The target was CASP2 and RIPK1 domain containing adaptor with death domain.

Target sequence: MDARDKQVLRSLRLVLCSEVLVEGLIIQYLYQEGILTENHLQEIKSQATSHRKTMMLLDILPTRGPKAFQTFLDSLQEFPWVRDNLERKRKEMMAENPGRIIRLEEPNSLPRCKICCVQTIQERWLSSLL

Starting binder: NLLLIITLIMIAMYYMREMERLIRELHRAADRGESAERLREIRRDIRETYRMLRMYQRMAARAVRAQ

The predicted pose of the binder on its target:
């Protein structure tokens, strides 16, 4: 997996853990396409919660070759909001210099994309109307 | 039209909150071991809610550009 795609997964890790259910079609498709091994399936299935299953998958995927990211995108047919978010972030990373220094801030500064933007727009508009 | 734009944004925010609620329910249902049929129903509801959210977001963006 190339460095830009690894960074996309890192930047959206919390979103993926909270918004995706990987047991079922996702991990079976990744197995069918040769990204996951039988041992990987057993390790993922053995995790106690859906969040931990997703965390394990995200630890494995970066090690699974150049097709792993696109194959993961292709597995997200039942999670189009996640697929759209990953594709958007990937396009953003391709437009930026990969060597650009990104200050890693406190965990409580994680981006909240559209909700944060919408709330800010609403507040400014309400103020300007009054 | 400012009232239209505010209304569209408020509708989009409603669907965003519905998506968050349904995603939480999906994970709770999966962790409780609920049926595959039930999980498919919740995922279908999330997909429909996402379509609505995107529709209102696009309408709001068009309304802003028409200003």
């Amino acid at each position: 997996m190339d460095a830009r795609d690894k960074q996309v997964l890192r930047s959206l890790r919390l979103v993926l853990c909270s918004e995706v259910l990987v047991e079922g079609l996702i991990i079976q498709y990744l197995y069918q396409e040769g990204i996951l091994t039988e041992n990987h399936l057993q390790e993922i299935k053995s995790q106690a919660t859906s969040h931990r299953k997703t965390m394990m998958l995200l630890d494995i995927l970066p090690t699974r070759g150049p097709k792993a990211f696109q194959t993961f995108l292709d597995s997200l047919q039942e999670f189009p909001w996640v697929r759209d978010n990953l594709e958007r972030k990937r396009k953003e990373m391709m437009a930026e210099n990969p060597g650009r220094i990104i200050r890693l801030e406190e965990p409580n500064s994680l981006p909240r994309c559209k909700i944060c933007c919408v709330q800010t727009i609403q507040e400014r508009w309400l103020s300007s109307l009054l | 039209n400012l009232l239209l734009i505010i209304t569209l944004i408020m509708i989009a925010m409603y669907y965003m909150r519905e998506m968050e609620r349904l995603i939480r329910e999906l994970h709770r249902a999966a962790d409780r071991g609920e049926s595959a049929e039930r999980l498919r129903e919740i995922r279908r509801d999330i997909r429909e809610t996402y379509r609505m959210l995107r529709m209102y977001q696009r309408m709001a963006a068009r309304a802003v550009r028409a200003q």

All structures and outcomes below were computed with a structural model, so they are plausible predictions that no measurement has verified.

## Variant 1

Met19His and Glu20Arg in the binder's first helix, with Ala61Asp in its second, weakened predicted binding. Only Met19 had made steady contact, against target Trp81, and the variant could not be placed reliably. A polar histidine may have suited that aromatic surface poorly, but it was not tested alone.

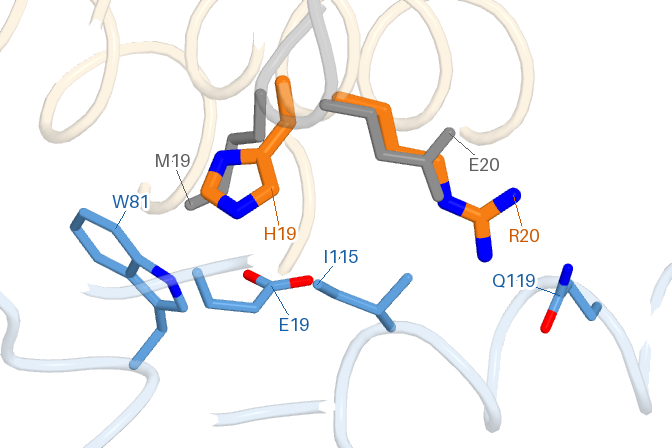
Met19His and Glu20Arg near target Glu19 and Trp81, with old side chains gray, new ones orange and target residues blue. Dashes in these pictures mark polar contacts in a single prediction; the text follows the consensus of the predictions, so the two can differ.

## Variant 2

Predicted affinity fell with Ala12Thr, Met19His and Ile46Ala. Met19 and Ile46 had met target Trp81 from different helices, and no dependable binding position remained. Losing their nonpolar cover was a plausible cause.

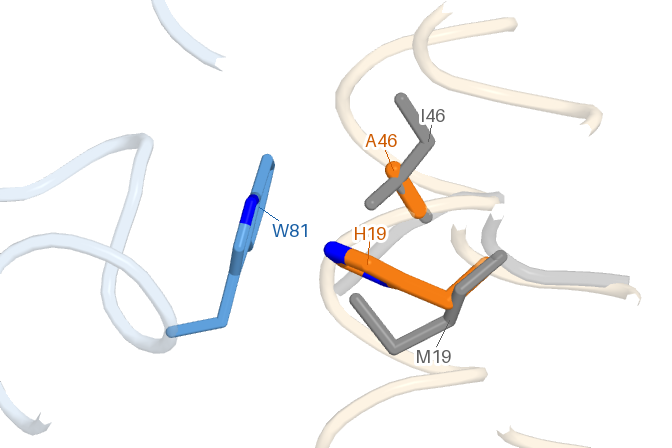
Met19His and Ile46Ala beside target Trp81, overlaid on the incumbent's pose.

## Variant 3

Glu20Leu, Ile46Met and Arg47Phe left predicted binding about the same. Leu20 reached target Cys116 and Gln119, Met46 stayed against target Trp81, and Phe47 kept target Pro80 but lost Glu78. Gains may have offset losses, which included binder Arg54's salt bridge to target Asp84.

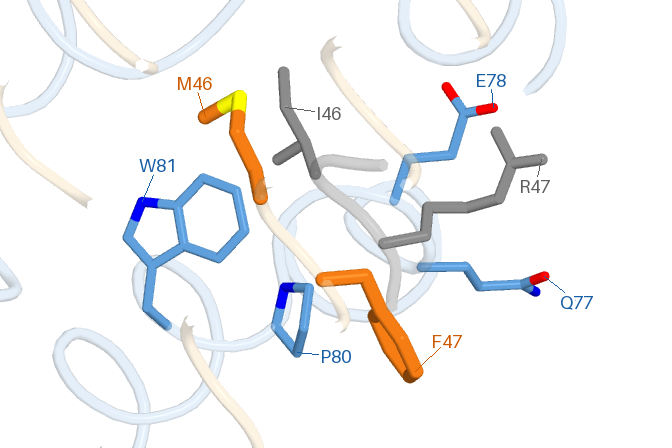
Arg47Phe and Ile46Met with target Glu78, Pro80 and Trp81.

## Variant 4

With Gln57Glu in the second helix, predicted affinity was essentially unchanged. Where glutamine had no steady partner, glutamate met target Ile121 and formed a salt bridge with target Arg124, to no evident benefit. The starting design remained the incumbent.

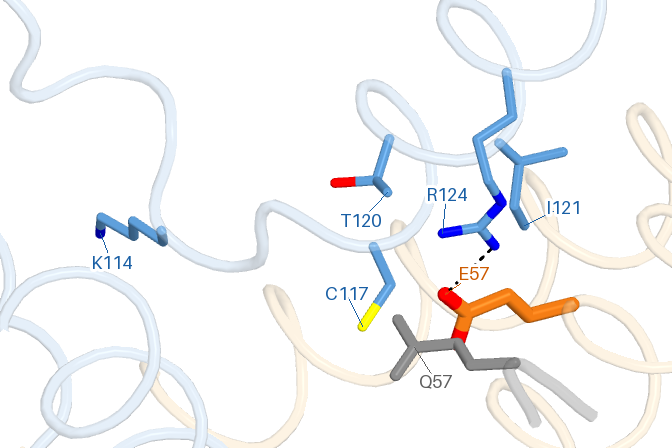
Gln57Glu with target Ile121 and Arg124.

## Variant 5

The combination of Ile23Leu, Tyr50His and Ala60Met was predicted to bind better and became the incumbent. As the binder shifted, Leu23 kept target Glu19 but left Trp81. His50 kept target Trp81 while losing Pro80 and the hydrogen bond to Asp84, and Met60 had no steady partner. These contacts did not explain the gain.

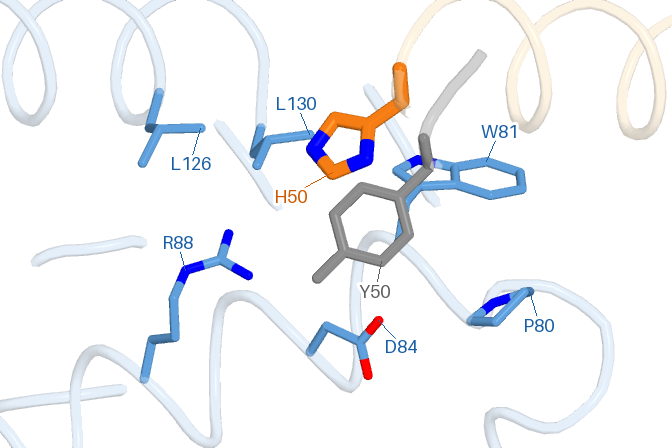
Tyr50His with target Pro80, Trp81 and Asp84.

## Variant 6

Leu26Ile, Arg43Val and Arg47Lys lowered predicted affinity. Leu26 had rested on target Leu21 and Arg47 on target Pro80, while Arg43 had lain against target Phe79 and paired with Glu78. The variant's placement was uncertain. Valine cannot form that salt bridge, one possible cause among the three replacements.

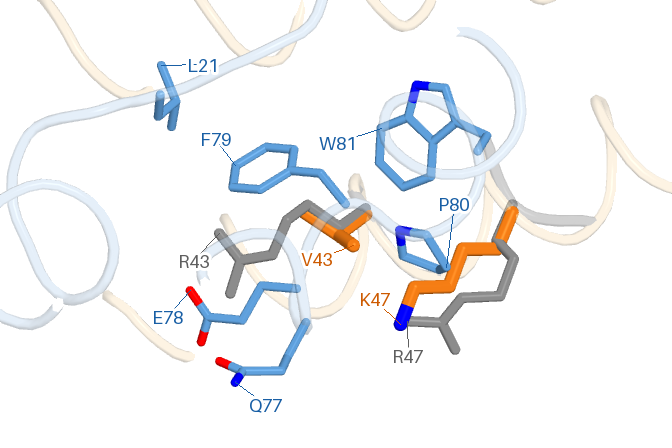
Arg43Val and Arg47Lys near target Glu78, Phe79 and Pro80, overlaid on the incumbent's pose.

## Variant 7

Predicted binding was weaker after Ala12Thr, Glu20Arg and Leu23Tyr, all in the first helix. Leu23 had touched only target Glu19, whereas Tyr23 met target Ser18, Glu19 and Trp81, hydrogen bonding to Glu19 and Trp81. Thr12 and Arg20 had no steady partners, and the binder shifted. The richer contacts did not account for the decline.

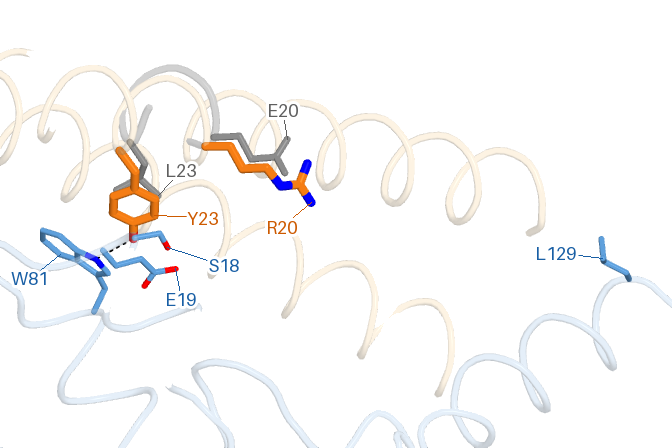
Leu23Tyr and Glu20Arg with target Ser18, Glu19 and Trp81.

## Variant 8

Asp31Tyr, late in the first helix, made predicted affinity fall sharply. Aspartate had sat against target Thr49 and hydrogen bonded to target Ser50, including its backbone. No reliable arrangement emerged with tyrosine, whose bulky ring probably could not reproduce the small carboxylate's close bonding.

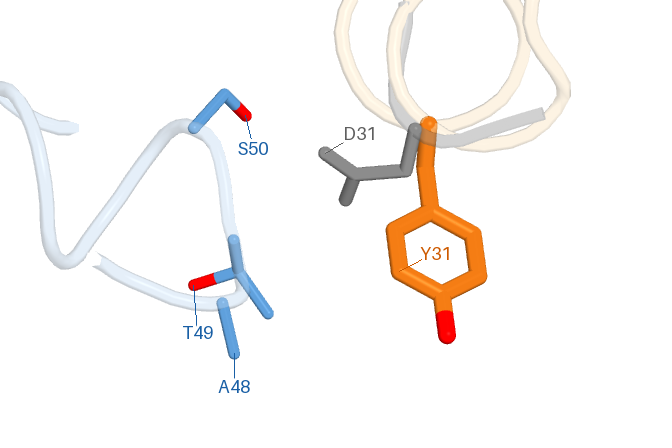
Asp31Tyr beside target Thr49 and Ser50, overlaid on the incumbent's pose.

## Variant 9

The second-helix replacement Arg54Trp made little difference to predicted binding and was not kept. Arginine had paired with target Asp84 but also lay near the positive target Arg88, which tryptophan only grazed in a shifted complex. Lost attraction and relieved repulsion may have cancelled.

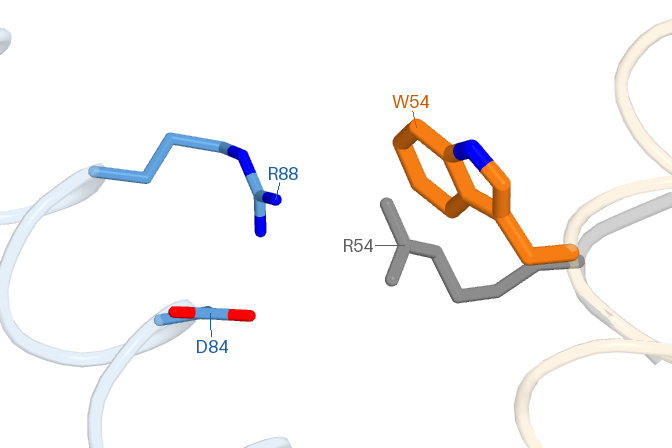
Arg54Trp with target Asp84 and Arg88.

## Variant 10

A variant carrying Met19Arg, Leu23Ile and His50Tyr was predicted to bind worse. In the incumbent, Leu23 touched target Glu19, His50 touched target Trp81, and Met19 had no steady contact. The variant found no convincing position. Since Ile23 and Tyr50 merely restored starting residues, the new charge at binder position 19 was a suspect, though unproven.

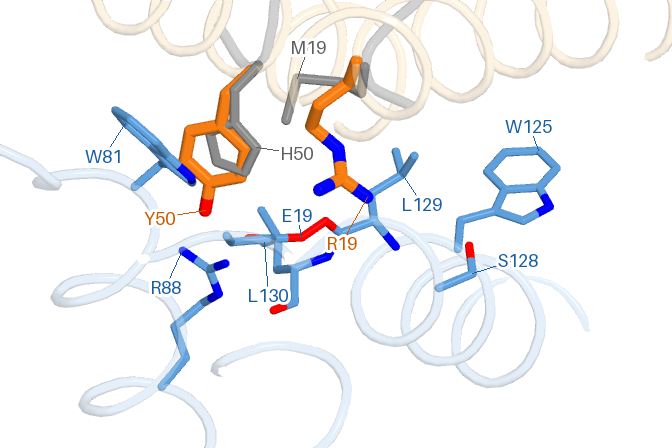
His50Tyr and Met19Arg near target Glu19, Trp81 and Trp125, overlaid on the incumbent's pose.

## Variant 11

Leu3Met, His27Asn and Met60Val gave far weaker predicted binding, with no dependable placement. Of the replaced residues, only first-helix His27 had engaged the target, lying against its Ser18 and His51 and hydrogen bonding to its Ser50 and the backbone of Cys17 and Ser18. Asparagine may have lacked the ring's reach and shape, although this replacement was not isolated.

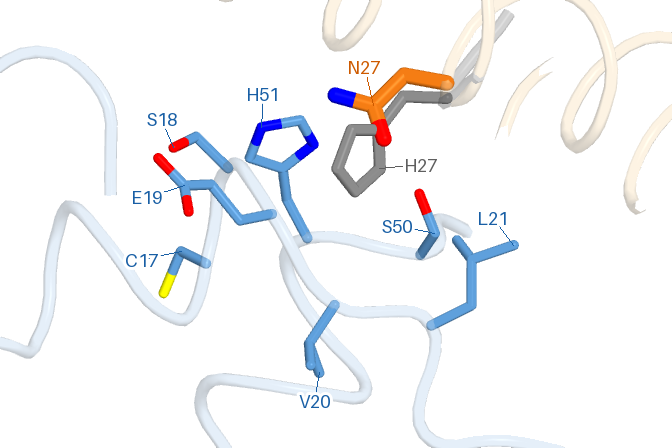
His27Asn among target Cys17, Ser18, Ser50 and His51, overlaid on the incumbent's pose.

## Variant 12

Predicted affinity rose with Glu20Val, His50Tyr and Ala61Gln, and all were carried forward. The binder moved, and its Val20 reached target Ile121 where glutamate had lacked a partner. Tyr50 kept target Trp81, added Pro80 and Trp125, and hydrogen bonded to Asp84. Gln61 only brushed target Ser128. Added nonpolar contact and the restored hydrogen bond could both have contributed.

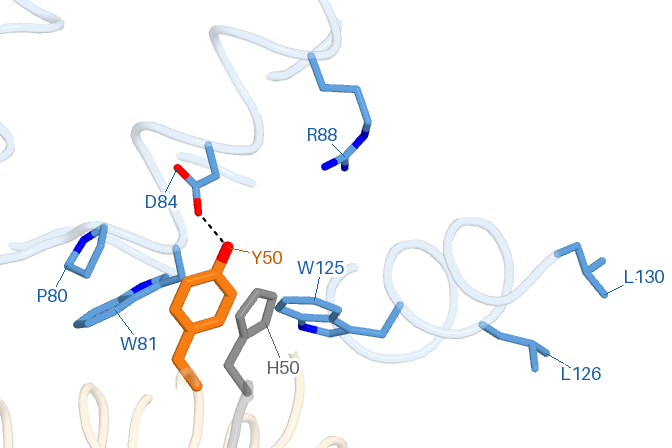
His50Tyr with target Pro80, Trp81, Asp84 and Trp125.

## Variant 13

Leu26Met in the first helix strengthened predicted binding, giving a new incumbent. Leucine had touched only target Leu21, while methionine also reached target Val20 and Phe79. Its longer, flexible chain seemed to fit this hydrophobic patch better, even though binder Ala12 and Leu23 lost contact with target Leu129 and Trp81, respectively.

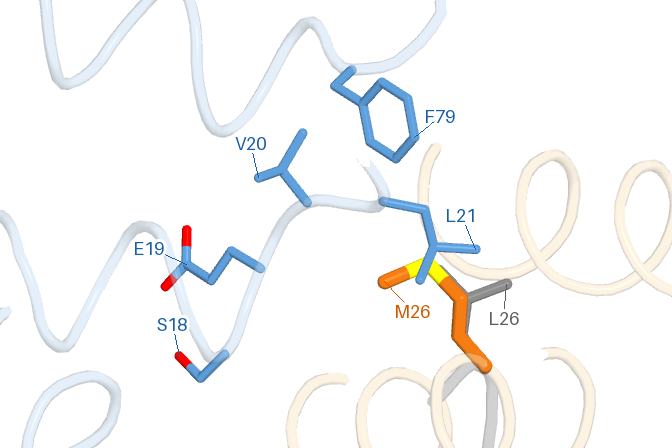
Leu26Met with target Val20, Leu21 and Phe79.

## Variant 14

After Arg24Lys, Ile46Leu and Arg54Leu, predicted affinity held roughly level, and the incumbent stayed. Lys24 lost a faint contact with target Val118, Leu46 preserved packing against target Trp81, and Leu54 gave up the salt bridge to target Asp84. That bridge again appeared dispensable.

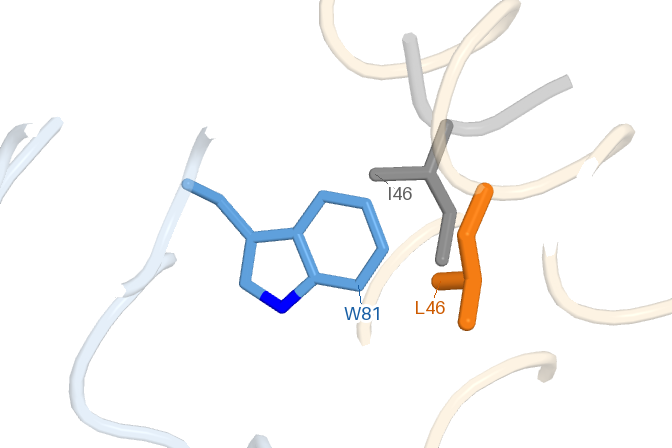
Ile46Leu beside target Trp81.

## Variant 15

With Arg43Lys, Arg47Ile and Tyr50Leu along the second helix, the binder was predicted to bind far worse. Lys43 retained target Glu78 and Phe79, and Ile47 lay against target Pro80 and Trp81. Leu50 kept target Trp81 but could not hydrogen bond to Asp84. The binder also shifted, parting its Met19 from target Trp81 and its Arg54 from target Asp84. Losing tyrosine may have contributed, but the replacements were not separated.

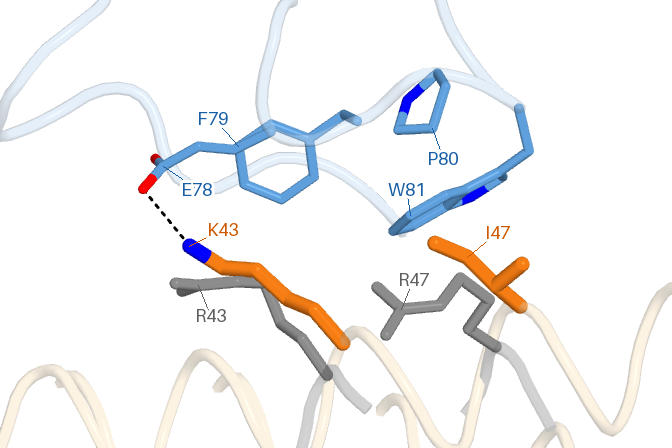
Arg43Lys and Arg47Ile with target Glu78, Phe79, Pro80 and Trp81.

## Variant 16

Predicted affinity fell steeply with Met26Arg. Methionine had nestled against target Val20, Leu21 and Phe79, and the variant had no reliable placement. Burying a charge among those nonpolar side chains was probably too costly.

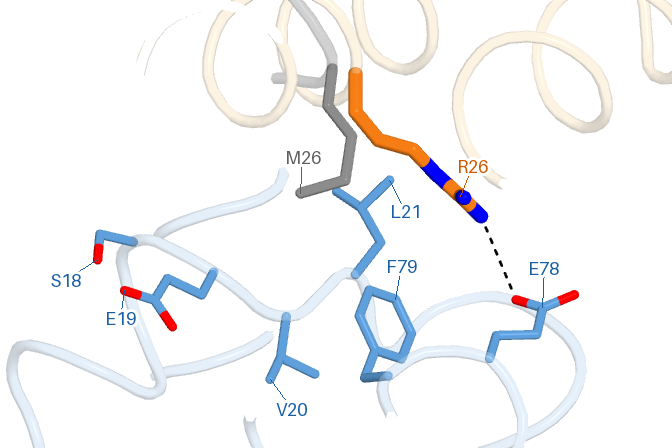
Met26Arg near target Val20, Leu21 and Phe79, overlaid on the incumbent's pose.

## Variant 17

Tyr50Phe made predicted binding much weaker. The ring still met target Trp81, but contact and hydrogen bonding with target Asp84 disappeared, and binder Met19 left Trp81. Only a hydroxyl had been removed, suggesting that it anchored this arrangement. Its importance seemed to depend on context, since variant 5 had improved with His50 and no such bond.

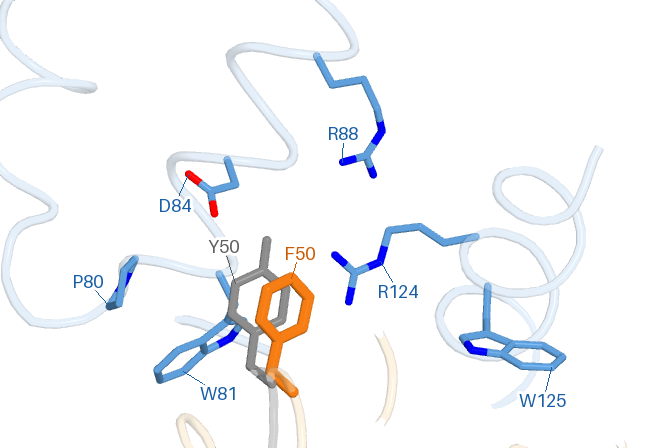
Tyr50Phe with target Trp81 and Asp84.

## The final design

Variant 13 was the best overall: NLLLIITLIMIAMYYMREMVRLLREMHRAADRGESAERLREIRRDIRETYRMLRMYQRMMQRAVRAQ

It differed from the start by Glu20Val, Ile23Leu, Leu26Met, Ala60Met and Ala61Gln. It was predicted to bind far better than the starting design, with a confidently modelled interface.

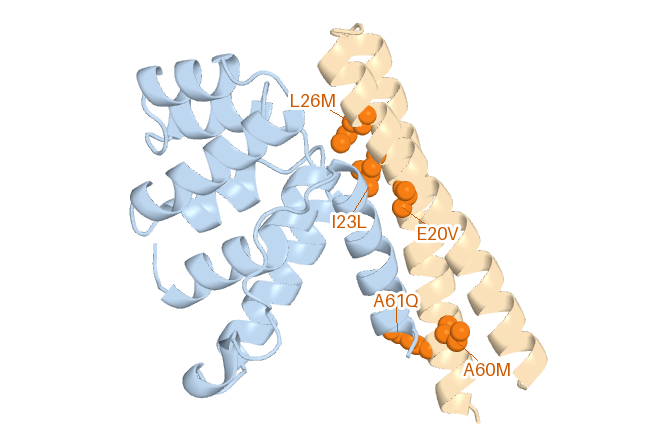
The final complex, with the target pale blue, the binder pale orange and side chains that differ from the start as orange spheres.

## What the predictions favored

On the binder's first helix, the predictions favored a flexible hydrophobic Met26 against target Val20, Leu21 and Phe79. They also favored keeping His27 and Asp31, which both hydrogen bonded to target Ser50, with His27 also holding the target backbone at Cys17 and Ser18.

Target Trp81 was covered by binder Met19, Ile46 and Tyr50, whose hydroxyl reached target Asp84, while binder Arg43 paired with target Glu78. Binder position 46 tolerated methionine or leucine in combined replacements, and positions 54 and 57 were permissive. Binder Met16, Val20 and Met60 added nonpolar contact with target Trp125, Val118 and Leu129, respectively, though their separate value was untested.

The clearest things to avoid in the binder were arginine at 26, a bulky ring at 31 and removal of the Tyr50 hydroxyl in the final setting. Combined replacements argued more tentatively against polar or charged residues at 19, alanine at 46, and the loss of His27 or of the positive charge at 43.